The starting design was a nanobody of 117 residues, modelled against a MoaD/ThiS family protein from a Thorarchaeota archaeon. The structures and binding changes described here came from computation, and none was observed in an experiment.

Target sequence: MSVTIILRGSIAVHVKLSRYDVEIGDDTILREVLQTLVGKFTEIQHFWSTPDLIDRDTLVLLNETDIGLTGGLDSKVSQGDIIIILPLVHGG

Starting nanobody: QVQLAESGGGLVQPGGSLRLSCSASGGTERILYMGWYRQAPGKQRELVASITLISGGRTNYADSVKGRFTISRDNVEKRVYLEMNNLKPEDTAVYYCNAVTASADYWGQGTQVTVSS

Predicted complex (target, then binder):
């Protein structure tokens, strides 16, 4: 089982790939997916070392829905889910 | 494919106001997010403001423009506006509209904003 992570906007300029596939198991949450992403891909780790930093610095959509409406980093993920990571300006 | 058209740029004096508009046309995919970027000569393109077109329209702004710029969306059409008030010389740049779908980023051709006395 897997989910797809897509980087868009200015984020995509600084990474080698704009699309990453992450394997998941049953009862996987978004935090675990993002932890795998940062741990497996060093180009991602240069920008963010933890899921919390991704959530702080970007707008994350799960199946075209803002994760603030689905449980944030505790959002459940399923086979074939699409996660889009979009630029957000810090310091707001 | 989505096509973006910007308008509203121009020359203004410091303290002046401009309203940029960006309309999206074409394409069959849902537009999830639109943003305004700017690029001054010799600098990297930077995100200035963004708004989601899904989930109720979450907005975000660069610190340098907070309180002066407002991004908004048209509820009926695929269009966003950037209202720029109290403009400063450092706001001088080409302003680009960006739209994001699940499959791609789309960019406008840019509109010049020049703030000079």
């Amino acid at each position: 089982m897997s989910v797809t992570i897509i980087l868009r906007g200015s984020i995509a300029v600084h990474v080698k790939l704009s699309r990453y596939d992450v394997e998941i198991g049953d009862d996987t949450i978004l935090r675990e997916v993002l932890q795998t992403l940062v741990g497996k891909f060093t180009e991602i780790q240069h920008f963010w070392s933890t899921p919390d930093l991704i959530d702080r610095d970007t707008l994350v959509l799960l199946n075209e829905t803002d994760i603030g409406l689905t449980g944030g980093l505790d959002s459940k993920v399923s086979q074939g889910d699409i996660i889009i990571i979009l630029p957000l300006v810090h310091g707001g | 494919q989505v096509q973006l058209a910007e308008s509203g740029g121009g020359l203004v004096q410091p303290g002046g106001s401009l309203r940029l508009s960006c309309s999206a046309s074409g394409g069959t995919e849902r537009i999830l997010y639109m943003g305004w970027y700017r690029q001054a000569p010799g600098k990297q393109r930077e995100l200035v403001a963004s708004i989601t077109l899904i989930s109720g329209g979450r907005t975000n702004y660069a610190d340098s423009v907070k309180g002066r710029f407002t991004i908004s969306r048209d509820n009926v059409e695929k269009r966003v506006y950037l209202e720029m008030n109290n403009l400063k010389p450092e706001d001088t740049a080409v302003y680009y509209c960006n739209a994001v779908t699940a499959s791609a980023d789309y960019w406008g051709q840019g509109t010049q904003v020049t703030v000079s006395s």

Residues are numbered sequentially along each chain, without an antibody numbering scheme. The nanobody sat against the target's strands and nearby loops, using all three CDRs and part of its framework. In CDR1, R30 formed a salt bridge with target E64, L32 rested on target L61 and E64, and Y33 lay against target L59 and L86 while hydrogen bonding to the backbone of P87. From CDR2, T52 and R58 met target L59, I54 met target L61, and R58 paired with target D66. CDR3 ran alongside target R8 and G9. Framework Y37 reached target S10, while L47, N60, A62 and D63 lined the target's tail, from P87 to G91.

In each round, a script mutated the best design so far, called the incumbent, and the variant was compared with it.

## Round 1: position 104

Mutating A to G at position 104, in CDR3, left the modelled interaction essentially unchanged. The alanine had only grazed target R8, and the glycine did the same, suggesting that the methyl group added little to the interface. The starting design remained the incumbent.

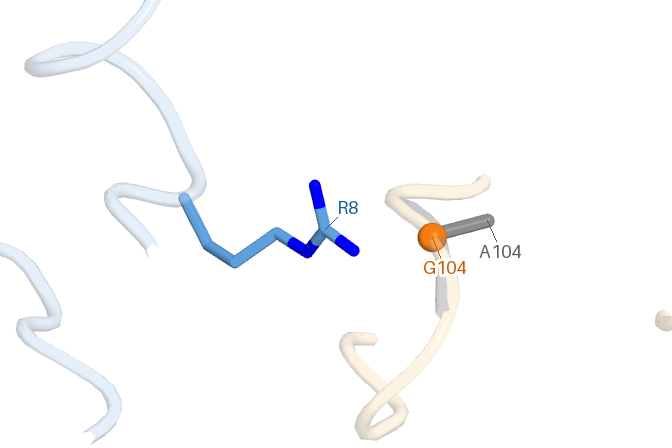
A to G at position 104 beside target R8, with the old side chain in gray, the new one in orange and target residues in blue. These views use one predicted model apiece and draw its polar contacts as dashes; a bond that most other predictions lack is treated as absent in the text.

## Round 2: position 58

With R to K at position 58, in CDR2, the variant came out level in the prediction. Lysine kept the salt bridge with target D66 but gave up arginine's packing against target L59. Either positive side chain apparently served beside this aspartate. Arginine was retained.

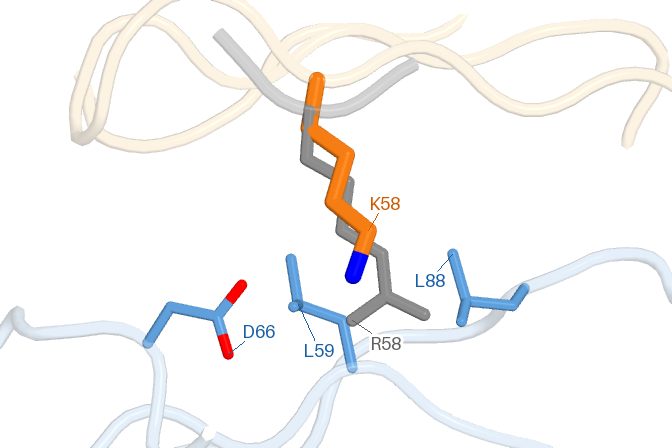
R to K at position 58, with target L59, D66 and L88.

## Round 3: position 102

The mutation A to I at position 102, in CDR3, made the modelled interaction stronger. Alanine had offered only a backbone hydrogen bond to target R8. Isoleucine preserved that bond and also packed against target E64 and I84. The gain probably came from extending a nonpolar side chain onto surface that a methyl group could not reach. This variant became the incumbent.

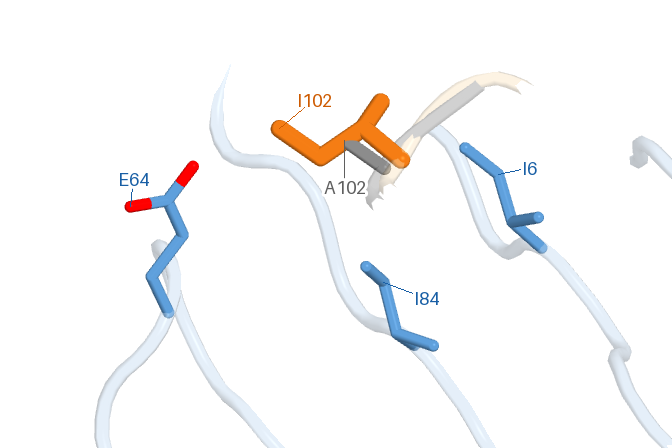
A to I at position 102, with target I6, E64 and I84.

## Round 4: position 54

Changing I to V at position 54, in CDR2, had a positive predicted effect. In the incumbent, the isoleucine only brushed target L61, E64 and D66, whereas valine settled against L61. Binder S55 also came to rest on target D66, and binder I102 traded its contact with target E64 for one with I82.

Valine is branched like isoleucine but one carbon smaller, which may have let the loop sit more closely. The mutation was carried forward with I102.

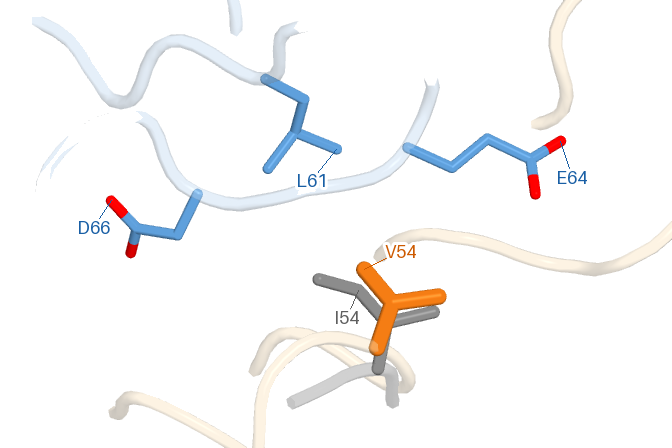
I to V at position 54, with target L61, E64 and D66.

## Round 5: positions 32 and 52

Together, L to Y at position 32 in CDR1 and T to M at position 52 in CDR2 scored far below the incumbent in the prediction. Leucine had packed on target L61 and E64; tyrosine left L61, lay against E64 and I84, and hydrogen bonded to E64. Methionine kept threonine's contact with target L59 and added L61. Binder S55 gained a hydrogen bond to the target's E64 backbone, but binder Y33 lost its packing on target P87.

The larger side chains may have displaced their neighbours despite making new contacts. Their separate effects were unknown, and both were discarded.

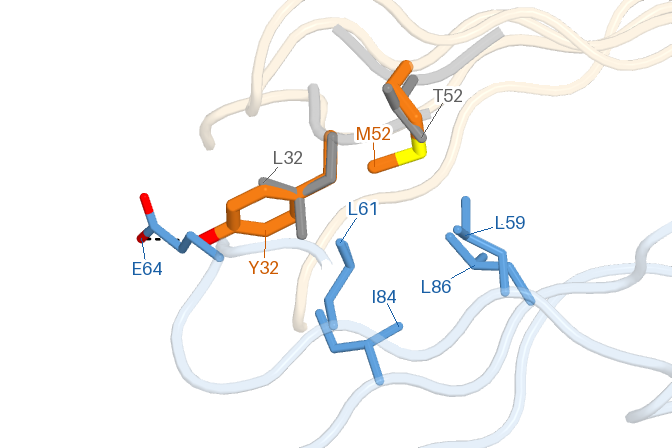
L to Y at position 32 and T to M at position 52, with target L59, L61, E64, I84 and L86.

## Round 6: position 50

The modelled interaction became much weaker with S to N at position 50, in CDR2. Serine had skimmed target P87, and asparagine skimmed P87, L88 and V89 without forming a hydrogen bond. Elsewhere, packing was lost between binder Y33 and target P87, binder V54 and target L61, and binder I102 and target I82. In this setting, the larger polar group seemed to disturb the fit without finding a partner. The incumbent stood.

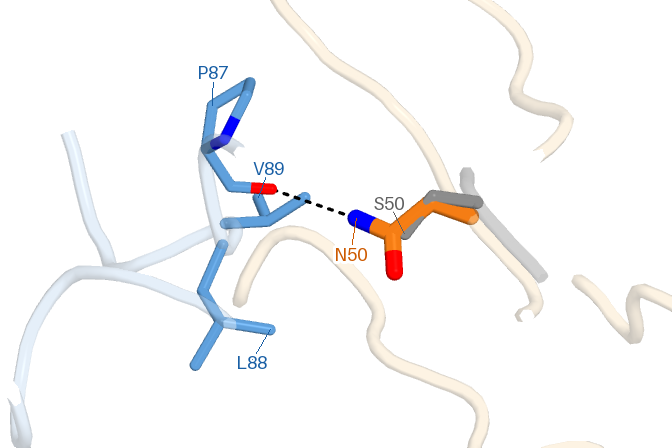
S to N at position 50, with target P87, L88 and V89.

## Round 7: position 101

Replacing T with V at position 101, in CDR3, made no appreciable difference to the prediction. Threonine's backbone had hydrogen bonded to target R8, which valine only approached, and binder I102 shifted from target I82 back to E64. The two side chains are similar in shape, and these small rearrangements apparently mattered little. Threonine stayed.

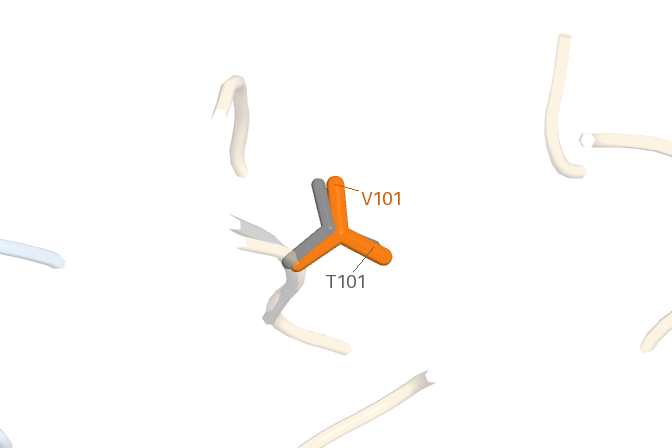
T to V at position 101, with no target residue near enough to be drawn.

## Round 8: position 33

For Y to R at position 33, in CDR1, the predicted effect was strongly negative. Tyrosine had covered target L59, L86 and P87 and hydrogen bonded to the P87 backbone. The arginine variant could not be placed reliably on the target, so its contacts were unknown. A flexible, charged side chain was plausibly a poor substitute for a ring on this nonpolar patch, and it was rejected.

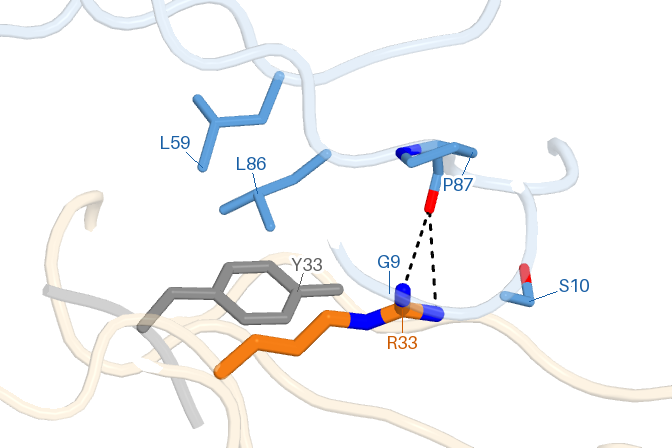
Y to R at position 33, with target G9, S10, L59, L86 and P87.

## Round 9: positions 34 and 50

Combining M to V at position 34, in CDR1, with S to N at position 50 put the variant ahead in the prediction. Neither methionine nor valine made a lasting contact with the target. Where serine had just touched target P87, asparagine now hydrogen bonded to the backbone of V89, a suitable partner for an amide.

Binder Y37 gained a hydrogen bond to target S10, and binder V54 reached target E64. Binder S55 exchanged its earlier contacts with target D66 for a hydrogen bond between their backbones, while binder T52 loosened from target L59.

N50 alone had fallen far behind this same incumbent in round 6, so V34 made the difference between those variants, perhaps by altering the nanobody's internal packing. V34 was never tried alone, leaving it unclear whether N50 added to the gain. Both entered the new incumbent.

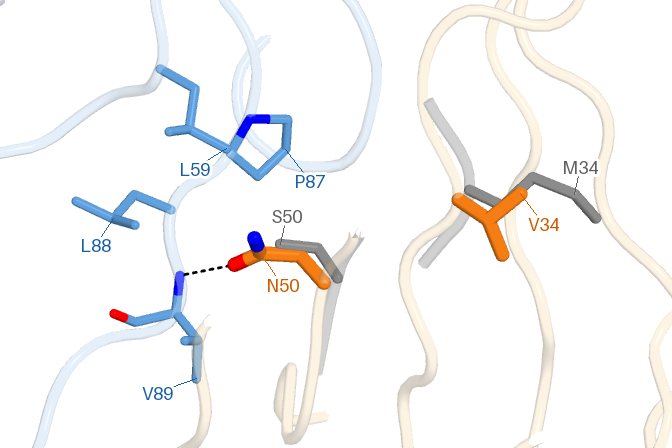
S to N at position 50 and M to V at position 34, with target L59, P87, L88 and V89.

## Round 10: position 52

The variant with T to N at position 52 came out far behind in the prediction. Threonine had been in light contact with target L59 and L86. Asparagine packed on L59 and hydrogen bonded to target D66, but binder S55 lost its backbone bond with that same aspartate. As with methionine in round 5, a larger residue here may have unsettled CDR2. Threonine was kept.

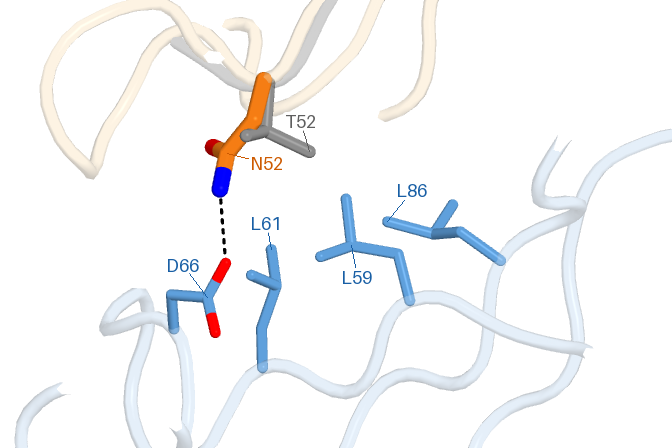
T to N at position 52, with target L59, L61, D66 and L86.

## Round 11: positions 54 and 102

Pairing V to I at position 54 with I to E at position 102 greatly weakened the modelled interaction. Valine had rested on target L61 and E64; isoleucine met L61, T65 and D66, and the backbone bond between binder S55 and target D66 disappeared. At position 102, glutamate kept the backbone bond to target R8 and packed on target I82 and I84, but it put a negative charge near target E64, which isoleucine had lain against.

Charge repulsion and the reversal of round 4 could both have contributed. Neither mutation was adopted.

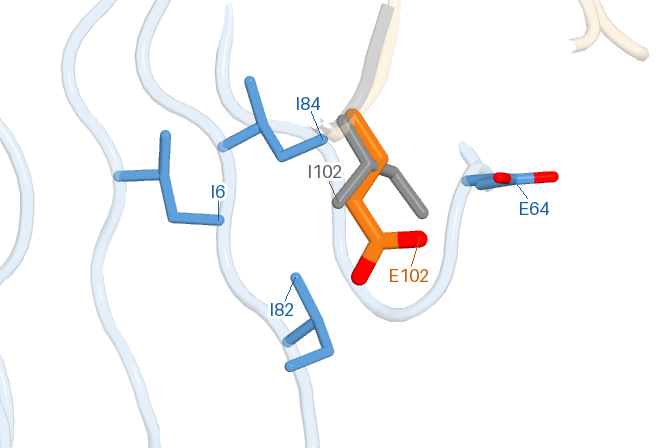
I to E at position 102, with target I6, E64, I82 and I84.

## Round 12: position 33

Y to P at position 33 scored far below the incumbent in the prediction. No dependable binding arrangement emerged to replace tyrosine's hold on target L59, L86 and P87. Proline has neither the reach nor the hydroxyl of tyrosine, and it may also have distorted the CDR1 backbone. It was dropped.

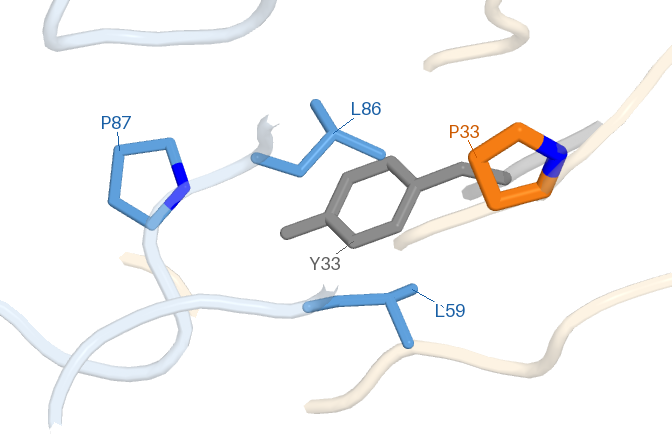
Y to P at position 33, with target L59, L86 and P87.

## Round 13: position 33

With Y to L at position 33, the modelled interaction was much weaker. Leucine retained the packing on target L86 but lost tyrosine's contacts with L59 and P87, including the hydrogen bond. Binder N50 switched from the target's V89 backbone to that of P87, and binder Y37 lost its hold on target S10. New contacts between binder S55 and target D66 did not compensate. Nonpolar character alone appeared insufficient, and tyrosine remained.

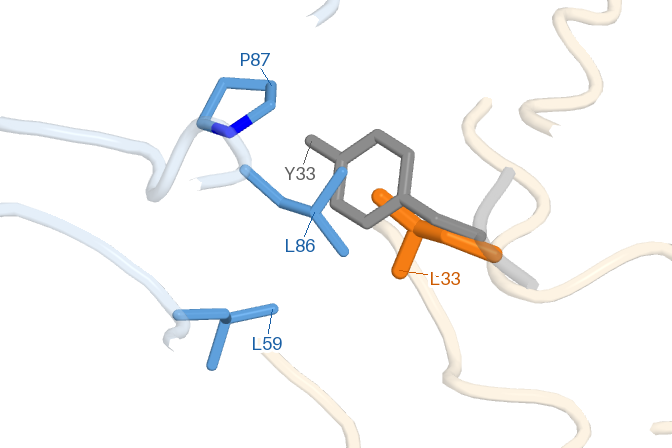
Y to L at position 33, with target L59, L86 and P87.

## Round 14: positions 33 and 54

Introducing Y to F at position 33 and V to F at position 54 had a large negative predicted effect. The model found no convincing placement, so neither phenylalanine could be assigned contacts. The first mutation removed the hydroxyl from the ring beside target P87, and the second put a bulky ring where valine had fitted against target L61 and E64. Either could have been responsible, so the pair did not establish that the hydroxyl was essential. Both were set aside.

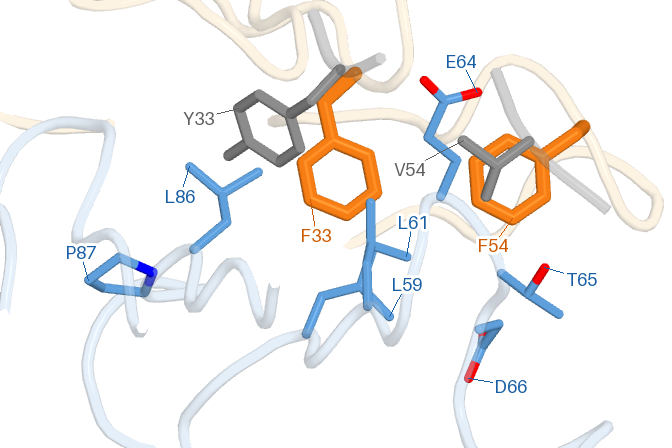
Y to F at position 33 and V to F at position 54, with target L59, L61, E64, T65, D66, L86 and P87.

## Round 15: position 33

Y to R at position 33, now in the design carrying V34 and N50, again came out far behind in the prediction. As in round 8, the complex was too uncertain to give contacts. The updated surroundings had not made arginine a workable replacement for tyrosine against target L59, L86 and P87, and the incumbent was unchanged.

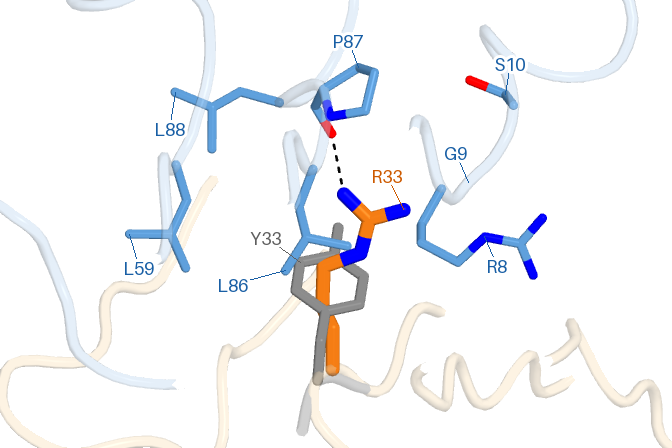
Y to R at position 33, with target R8, G9, S10, L59, L86, P87 and L88.

## Round 16: position 33

Mutating Y to G at position 33 sharply weakened the modelled interaction. Glycine held none of tyrosine's contacts, presumably leaving the target's nonpolar patch poorly covered. As with leucine, binder N50 moved from target V89 to P87, and binder Y37 lost its hydrogen bond to target S10. Binder R30 gained packing on target E64 and binder T101 a backbone bond to target R8, but these did not offset the loss. Glycine was rejected.

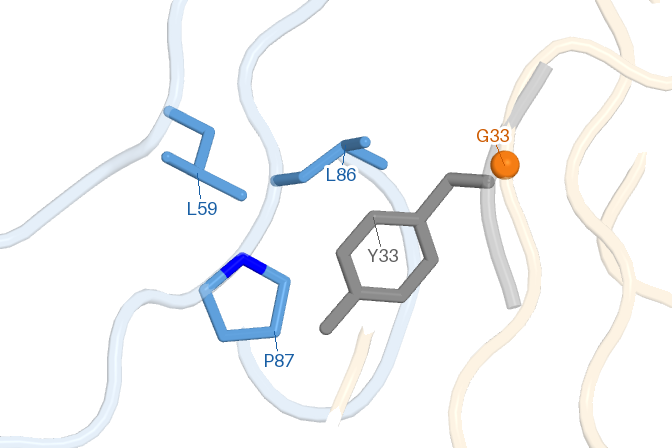
Y to G at position 33, with target L59, L86 and P87.

## The resulting design

The best design was the incumbent from round 9, carrying M to V at position 34, S to N at position 50, I to V at position 54 and A to I at position 102. It scored far above the start in the prediction, with moderate confidence in the modelled interface.

Final nanobody: QVQLAESGGGLVQPGGSLRLSCSASGGTERILYVGWYRQAPGKQRELVANITLVSGGRTNYADSVKGRFTISRDNVEKRVYLEMNNLKPEDTAVYYCNAVTISADYWGQGTQVTVSS

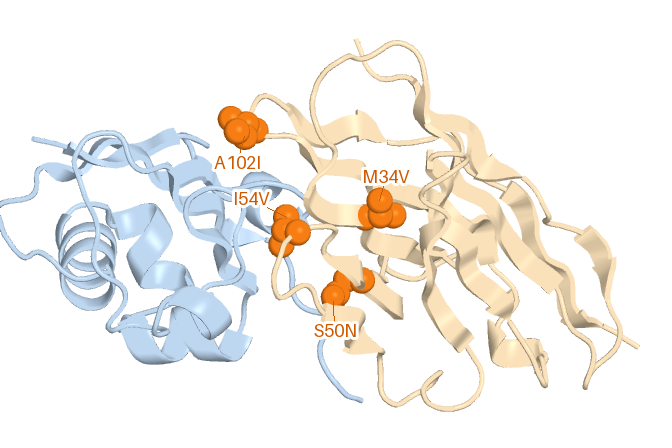
The whole final complex, with the target in pale blue, the binder in pale orange and the side chains that differ from the start as orange spheres.

## What the target wanted from a binder

Above all, the predictions favored tyrosine at binder position 33, covering target L59, L86 and P87 and bonding to the P87 backbone. They also favored a compact valine at position 54 against target L61, and a larger nonpolar residue, isoleucine, at position 102 near target E64 and I84. Asparagine at position 50 reached the target's V89 backbone, but was favored only in company with V34. At position 58, either arginine or lysine could pair with target D66.

The rest of the modelled interface rested on binder R30 and L32 near target E64, the CDR3 backbone along target R8, binder Y37 at target S10, and the framework along the target's tail. Most of these contacts were not tested individually, although positions 101 and 104 tolerated conservative mutations.

The predictions argued against replacing Y33 or enlarging T52. Less certainly, because these mutations came only in pairs, they disfavored a large ring at position 32 or 54 and a negative charge at position 102. Added contacts were no guarantee of a predicted gain, especially when existing ones were lost nearby.